The target was an XRE family transcriptional regulator from Bifidobacterium, possibly a single domain of the full protein. Its binding site comprised the face of a long helix near the N-terminus, a loop further along the chain, and the helices flanking that loop.

Target sequence: MGDQNQYDYRELAYDLHKAAGDLLEDLVALRKSRCMTQRQLAAGMNVSQSYVSQIENGETNLVSLLTDYALEVGARITYVVEPAEQRPKGSRDAFRQEGIADGNGR

The starting design was a helical minibinder of 75 residues: SPLTDREKRLLKVHTNQLKLNFRKFKKAKAKGDEKQIAIARRRLTYILIYLEEEEAANENPDIKALMDEVKEALQ

Folding the sequences together gives this model.
Amino acid sequence: MGDQNQYDYRELAYDLHKAAGDLLEDLVALRKSRCMTQRQLAAGMNVSQSYVSQIENGETNLVSLLTDYALEVGARITYVVEPAEQRPKGSRDAFRQEGIADGNGR
Amino acid sequence: SPLTDREKRLLKVHTNQLKLNFRKFKKAKAKGDEKQIAIARRRLTYILIYLEEEEAANENPDIKALMDEVKEALQ
């Protein structure tokens, strides 16, 4: 039973690599918006500042492993990065009251 | 035309990914490590698919030269 390759593998590879770069840049932008230095972030992560720099500059394979996984399973990924405090408290309560899925779940 | 700060950082991220995996490819070839050669070759192929569609990468002489060097090595 063949899948017939119902998606463009080249287009998927492009989309996944674009998504990976956008993820890293969105995370960097959030760190900067909080006036957080790489050193402060590294301290919180229990890693060296140089390792944080390597992650942010694309000098590790951290996101590329997920990209490899997604390519093999045939998954397109879009990352959404939002500050954690932006989720309204009432959105979960409204979902429970109405018995519908929380469309704004993170 | 001038790139935004975000565009500059994205170009750097993808170029660094190309450089990293090209170094891994060359190291793996020197050792004859066929599994690592295959891993790096696959990643390089797909990073190139991304960069070839990016006007800024093709207009940057250093990045274009790196892309061409990688393409030649993969043949």

All structures and outcomes here were computed, and none was measured in an experiment. Each candidate was made from the best design so far, the template, and compared with it. Mutations always refer to the binder.

The interface after p.Ile47Thr was predicted to be more stable. Ile47, on the binder's second helix, had only grazed target His17, whereas threonine packed against the imidazole and hydrogen-bonded to it. A polar group probably suited this neighbour better than pure hydrocarbon. Binder Ile49 also gained contact with target Tyr14, although Arg42 lost its salt bridge to target Asp68. This candidate became the template.

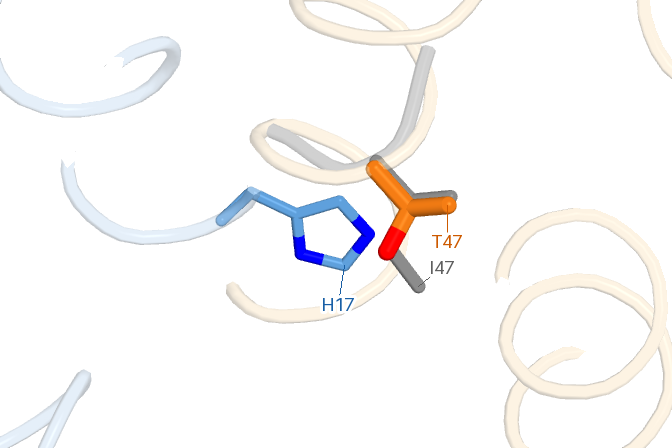
The p.Ile47Thr site beside target His17, with the old side chain in gray, the new one in orange and the target in blue. The close-ups each come from a single predicted structure, whose polar contacts are dashed; the discussion ignores those that don't recur across predictions.

Predicted affinity following p.Val13Tyr and p.Glu53Arg turned out higher. On the first helix, Val13 had reached only target Asn57, while tyrosine also covered Gly21, Leu24 and Gly58, where the glycines plausibly left room for a ring. On the second helix, Arg53 kept the glutamate's packing against target Tyr14 and added a salt bridge to Glu11. Binder Gln17 also gained a main-chain hydrogen bond with target Gly58. Either mutation could have been responsible, and both were carried forward.

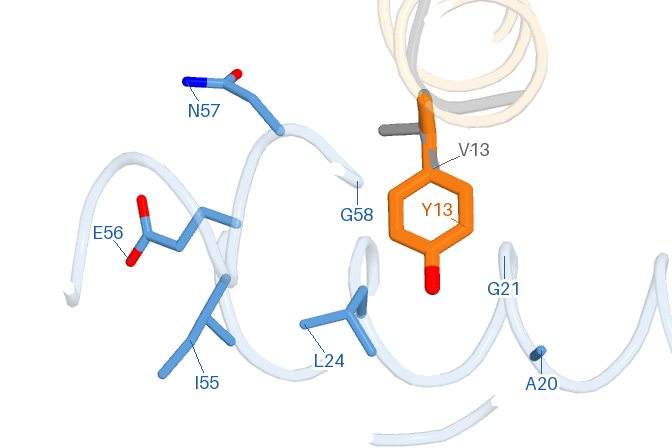
The p.Val13Tyr site with target Gly21, Leu24, Asn57 and Gly58.

With p.Tyr13Val and p.Arg53Tyr, modelled binding deteriorated relative to the template. Valine again touched only target Asn57, and Tyr53 lay against target Tyr14 with no charge to offer Glu11. Binder Gln17 also stopped packing on target Gly58. Since the ring at 13 and the charge at 53 went together, their contributions remained unresolved.

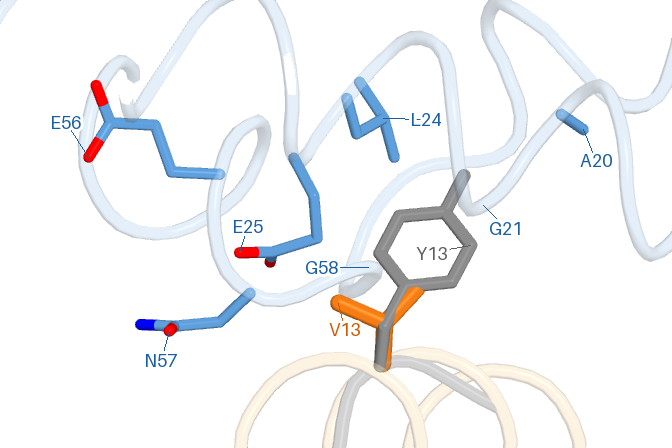
The p.Tyr13Val site with target Gly21, Leu24, Asn57 and Gly58.

Adding p.Thr47Gln left expected binding about the same. In the current template Thr47 only brushed target His17, so its earlier hydrogen bond had not persisted, and glutamine made equally little contact. A few contacts elsewhere, with target Ser64 and His17, disappeared at no evident cost. Threonine stayed.

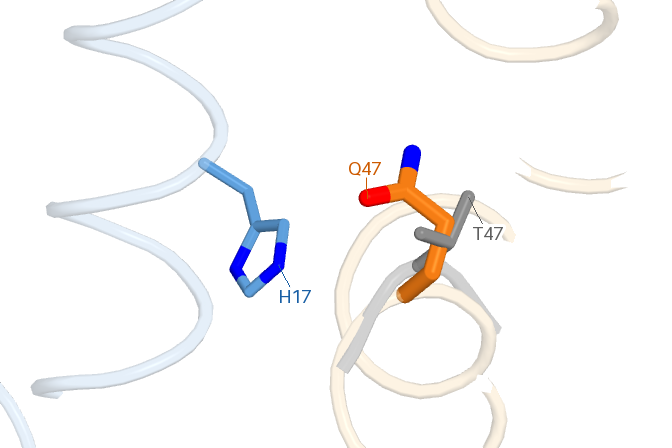
The p.Thr47Gln site beside target His17.

Once p.Lys12Gln and p.Tyr46Asn were in the sequence, computed affinity was higher. Lys12, on the first helix, had packed on target Asn57, which glutamine scarcely reached. On the second helix, Asn46 preserved the tyrosine's hydrogen bond to target Tyr9 and its packing on Tyr9 and His17, while exchanging Leu71 for Ala13. The compact amide may have fitted more comfortably against the long helix, but neither mutation was tested alone. Both entered the template.

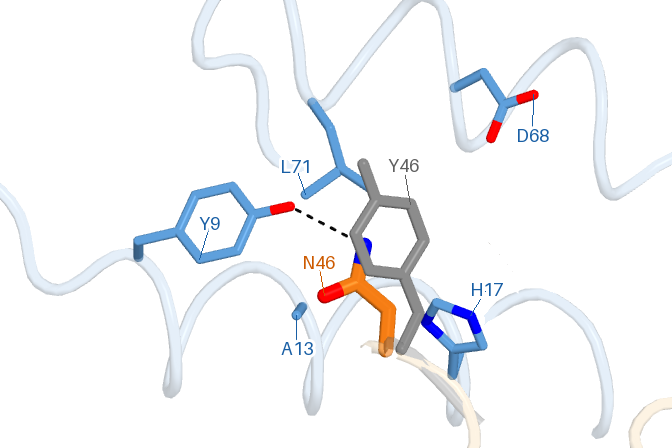
The p.Tyr46Asn site with target Tyr9, Ala13, His17 and Leu71.

The p.Asn21Leu and p.Asn46Val substitutions reduced predicted affinity. Binder Asn21, on the first helix, had hydrogen-bonded to Asn61 in the target loop, and leucine hardly touched it. Val46 kept target Ala13 and His17 but lost Tyr9 altogether. Binder His14 and Thr47 gained contacts with target His17, while Arg43 came away from Asn61. Replacing hydrogen-bonding amides with hydrocarbon was the likely problem, at one position or both.

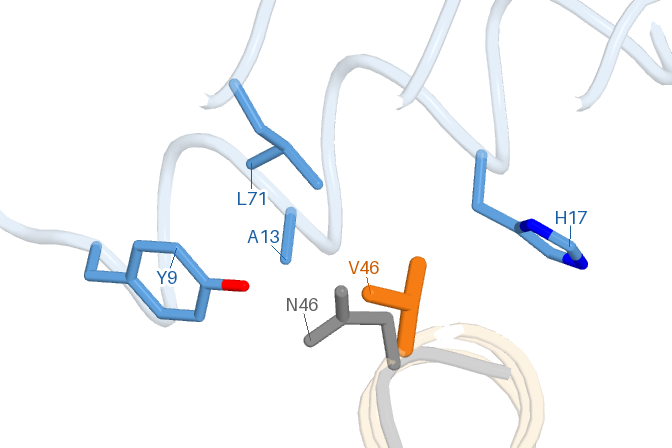
The p.Asn46Val site with target Tyr9, Ala13 and His17.

The modelled interface after p.Arg43Val and p.Thr47Tyr was less stable. Arg43, on the second helix, had packed on target Asn61 and Asp68 and formed a salt bridge with the latter. Valine was too short to do more than graze Asp68. Tyr47 packed on target His17, but binder His14 lost that contact, and Leu20 and Asn21 lost contacts with the target loop. The missing salt bridge was a plausible cause, though the bulk of the tyrosine could also have contributed.

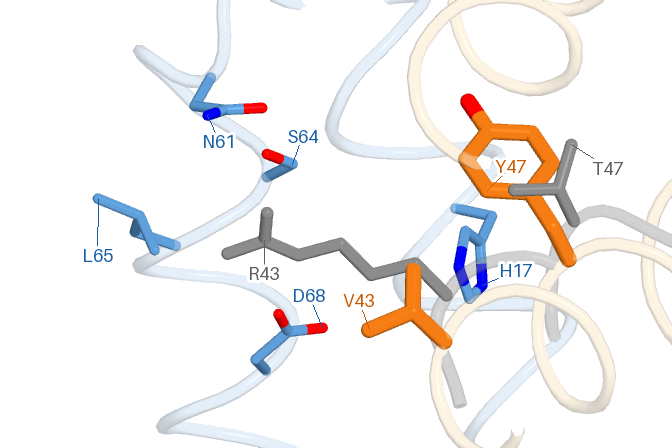
The p.Arg43Val and p.Thr47Tyr sites with target His17, Asn61 and Asp68.

Computed affinity following p.Leu10Phe and p.Arg42Phe came out lower. Leu10, on the first helix, had sat against target Gly21 and Glu25, and phenylalanine extended to Lys18 and Asp22. Phe42 spread over target Asp68, Leu71 and Glu72 but gave up the arginine's salt bridge to Glu72, and neighbouring Arg43 lost its packing on Asp68. Both rings touched more of the target, but covering carboxylates with nonpolar groups was probably a poor exchange.

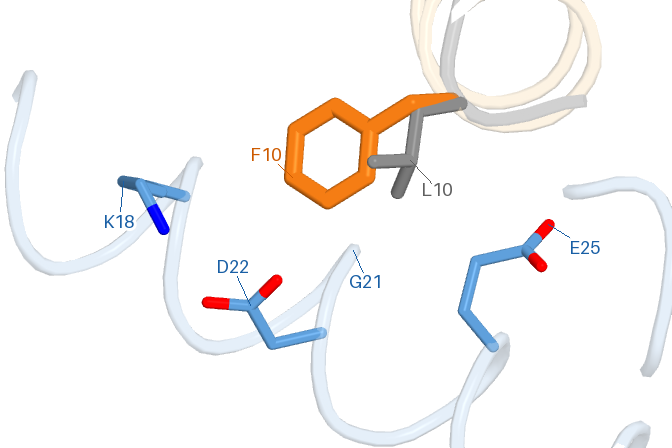
The p.Leu10Phe site with target Lys18, Gly21, Asp22 and Glu25.

For p.Arg6Phe, predicted binding fell far below that of the template. Arg6, near the start of the first helix, had formed salt bridges with target Asp22 and Asp26, which lie a helical turn apart. Phenylalanine engaged neither and simply rested on Glu25. As this was a lone mutation, it argued strongly for a positive charge facing that acidic patch.

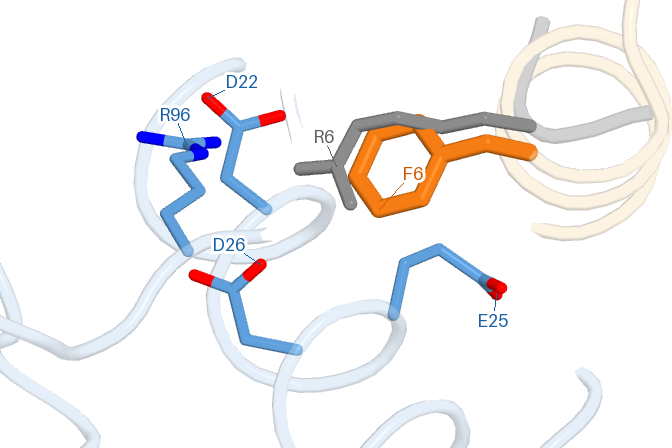
The p.Arg6Phe site with target Asp22, Glu25 and Asp26.

Introducing p.Ile49Val made little difference to expected binding. Ile49, on the second helix, had packed on target Arg10, Ala13 and Tyr14, and valine, one carbon smaller, lost only Ala13. That contact appeared dispensable, and the template kept isoleucine.

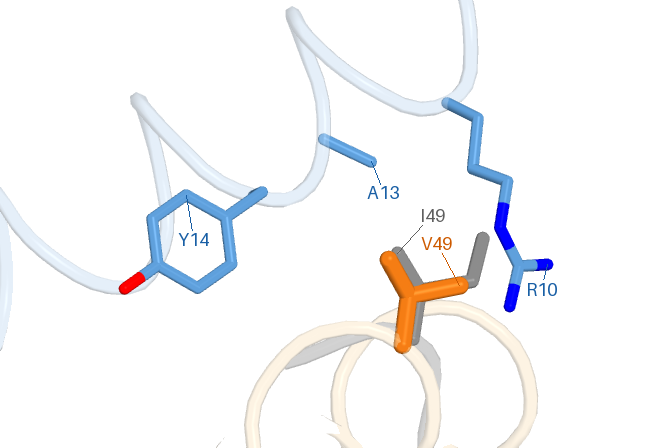
The p.Ile49Val site with target Arg10, Ala13 and Tyr14.

With p.Gln17Asn and p.Arg43Glu in place, predicted affinity was lower. Asn17 retained the glutamine's hydrogen bonds to the backbone of target Gly58 and Thr60, and traded packing on Gly58 for a hydrogen bond to Asn61. Glu43 put a negative charge beside target Asp68, where there had been a salt bridge. Binder Arg42 picked up Asp68 instead, apparently without compensating. Repulsion was the more obvious explanation, although the shorter residue at 17 could have shared the blame.

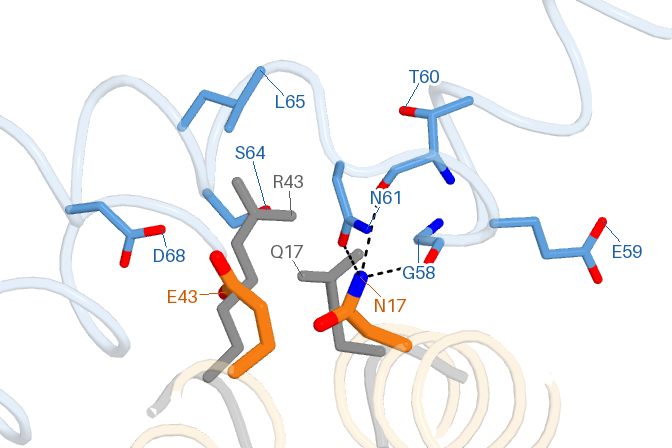
The p.Gln17Asn and p.Arg43Glu sites with target Gly58, Thr60, Asn61 and Asp68.

The p.Thr47Ser and p.Glu54Gly substitutions were roughly neutral for modelled affinity. Serine, like threonine, made only glancing contact with target His17. Glu54, in the loop after the second helix, had hydrogen-bonded to target Tyr14, and glycine made no lasting contact. That bond seemed to contribute little, and neither mutation was kept.

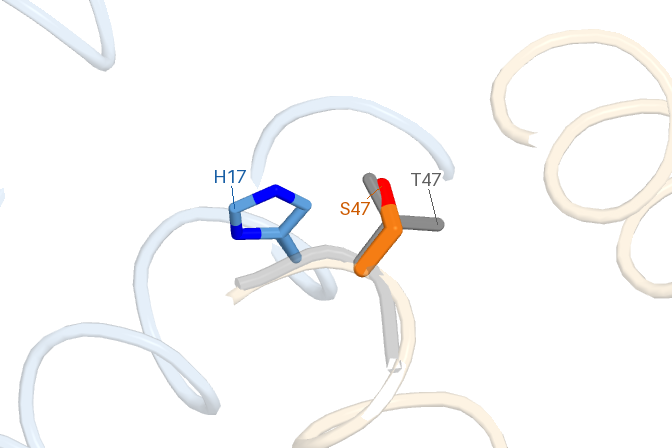
The p.Thr47Ser site beside target His17.

The interface after p.Gln17Asn and p.Leu20Phe was computed to be less stable. Asn17 still bonded to the backbone of target Gly58 and Thr60 and reached Asn61, but the main-chain hydrogen bond with Gly58 was gone. Phe20 added target Asn61 to the leucine's contacts with Glu59 and Thr60, while binder Asn16 lost Glu59 and Arg43 lost its packing on Asp68. The pair may have disturbed the fit along the loop. Asn17 had now appeared in both this and an earlier weaker candidate, but never alone.

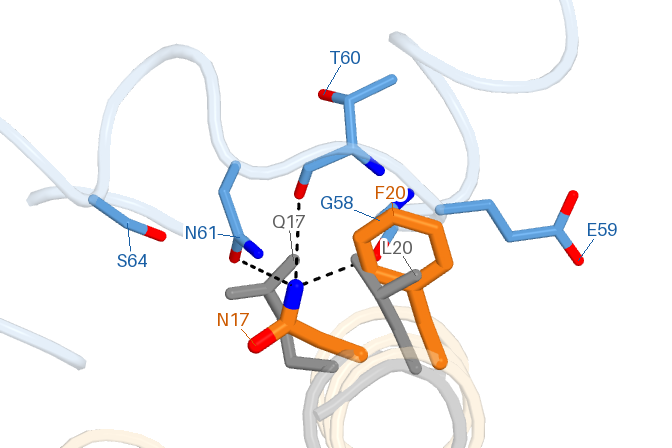
The p.Gln17Asn and p.Leu20Phe sites with the target loop from Gly58 to Asn61.

Predicted affinity following p.Glu54Leu was essentially unchanged. Leucine lost the hydrogen bond to target Tyr14 and found no stable partner. This agreed with the glycine result, suggesting a peripheral bond worth little, and the template was retained.

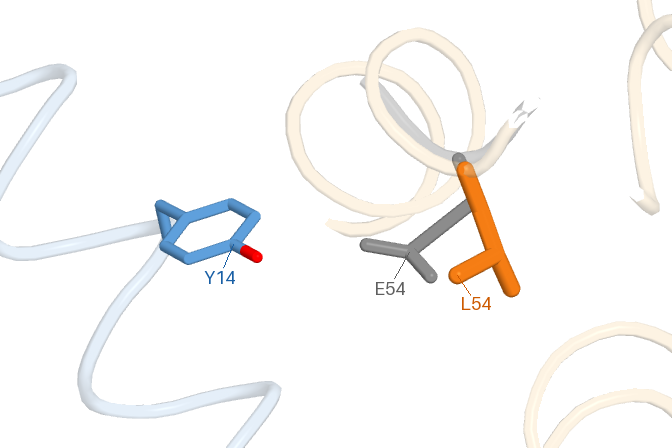
The p.Glu54Leu site near target Tyr14.

With p.Asp62Lys, modelled binding held at about the template's level. Neither residue made steady contact with the target from this position on the binder's fourth helix, which presumably explained why reversing the charge mattered so little. Aspartate remained.

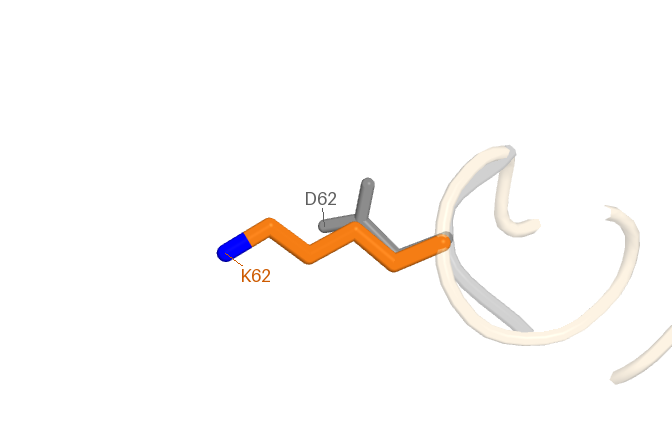
The p.Asp62Lys site, with no target residue close enough to be drawn.

Adding p.Lys24Leu and p.Glu52Arg left expected binding much as it was. On the first helix, both lysine and leucine at 24 merely skimmed target Asn61. On the second, Glu52 had formed a salt bridge with target Arg10, whereas arginine made no consistent contact. Unlike the bridges at Arg6, this one seemed expendable, perhaps because it was exposed to solvent. The pair was not carried forward.

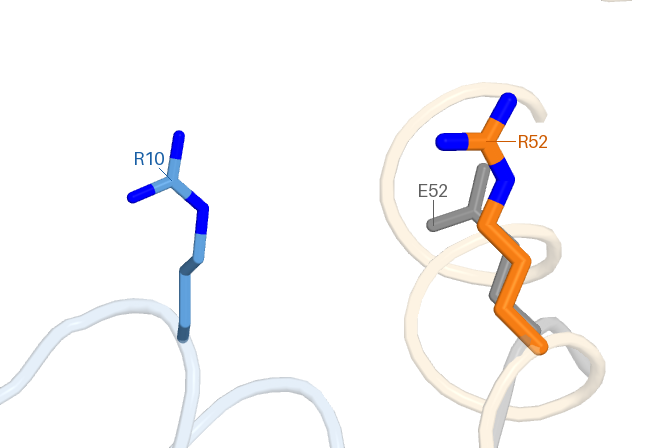
The p.Glu52Arg site near target Arg10.

Once p.Leu10Pro and p.Tyr50Phe were introduced, computed affinity was lower. Proline kept target Glu25 but lost Gly21, and binder Arg6 lost its salt bridge to Asp22. Phe50, on the second helix, packed on target Tyr14, His17 and Lys18 just as tyrosine had. Proline lacks the backbone NH that a helix needs, so it was the likelier culprit, though a role for the missing hydroxyl could not be excluded.

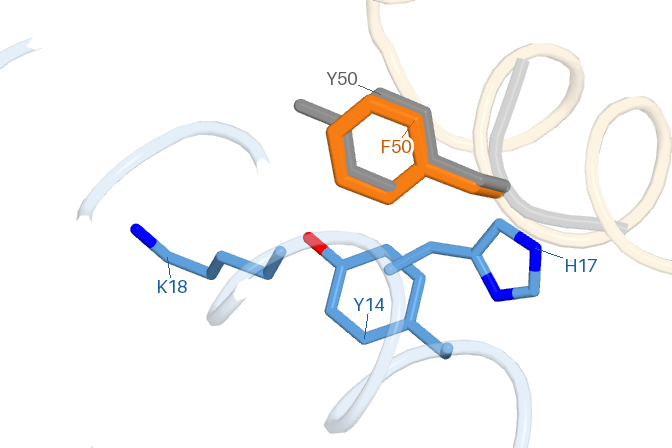
The p.Tyr50Phe site with target Tyr14, His17 and Lys18.

The p.Leu10Val and p.Tyr50His substitutions reduced predicted affinity. Valine also kept target Glu25 while falling short of Gly21, and His50 retained the tyrosine's partners. Leucine may have been the best-sized residue tried at 10, or the smaller, more polar ring at 50 may have packed less well. The contacts could not distinguish these explanations.

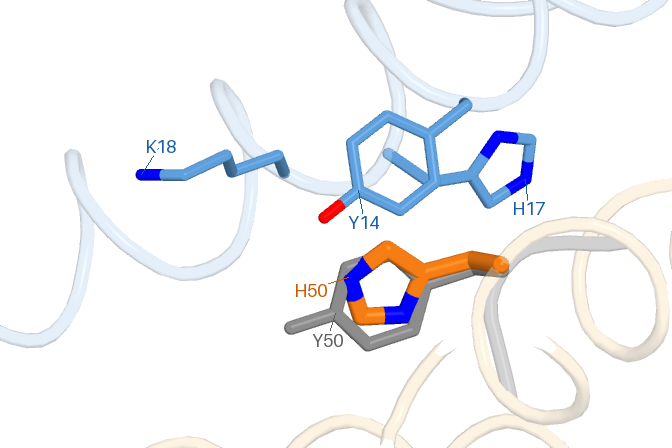
The p.Tyr50His site with target Tyr14, His17 and Lys18.

The interface after p.Arg43His was predicted to be less stable. Histidine packed on target Asp68 and hydrogen-bonded to it, but lost the salt bridge and the contact with Asn61. Binder Asn21 also lost its hydrogen bond to Asn61. This isolated change, consistent with the valine and glutamate candidates, suggested that the position needed arginine's charge and reach.

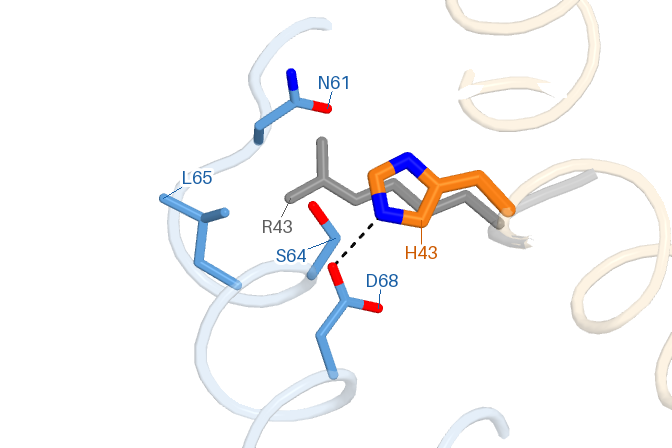
The p.Arg43His site with target Asn61, Ser64 and Asp68.

The best design overall carried p.Lys12Gln, p.Val13Tyr, p.Tyr46Asn, p.Ile47Thr and p.Glu53Arg. It was predicted to bind far better than the starting design, and its interface was modelled with confidence.

Final sequence: SPLTDREKRLLQYHTNQLKLNFRKFKKAKAKGDEKQIAIARRRLTNTLIYLEREEAANENPDIKALMDEVKEALQ

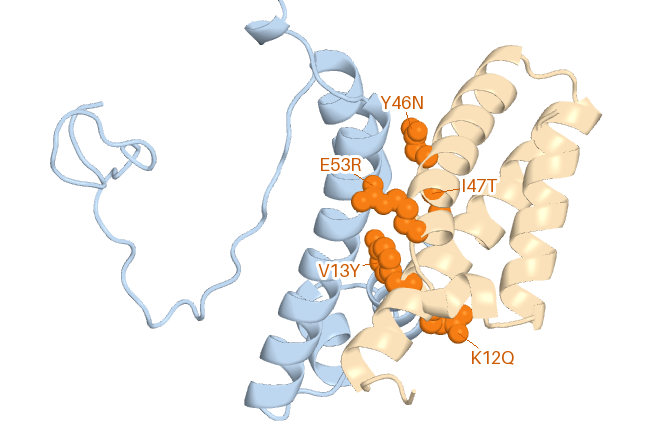
The final complex, with the target in pale blue, the binder in pale orange and the side chains that differ from the start as orange spheres.

Taken together, the predictions favored long, positive side chains facing the target's acidic residues. The evidence was clearest for binder Arg6 against Asp22 and Asp26 and for Arg43 against Asp68, with paired mutations also supporting Arg42 against Glu72 and Arg53 against Glu11. Along the target's long helix, they favored a modest polar residue at binder position 47 and, less certainly, leucine at 10, asparagine at 46 and tyrosine at 50. Towards the target loop, the preferred set was binder Tyr13 for broad packing, Leu20 against Glu59 and Thr60, and the amides of Gln17 and Asn21 for hydrogen bonds, although none was isolated.

Binder positions 24, 52, 54 and 62 tolerated the changes tried, and 49 accepted a slightly smaller hydrophobic residue. The predictions argued against replacing the key arginines with neutral or acidic residues, exchanging hydrogen-bonding amides for hydrocarbon, putting proline in the first helix, and adding aromatic bulk over the target's carboxylates.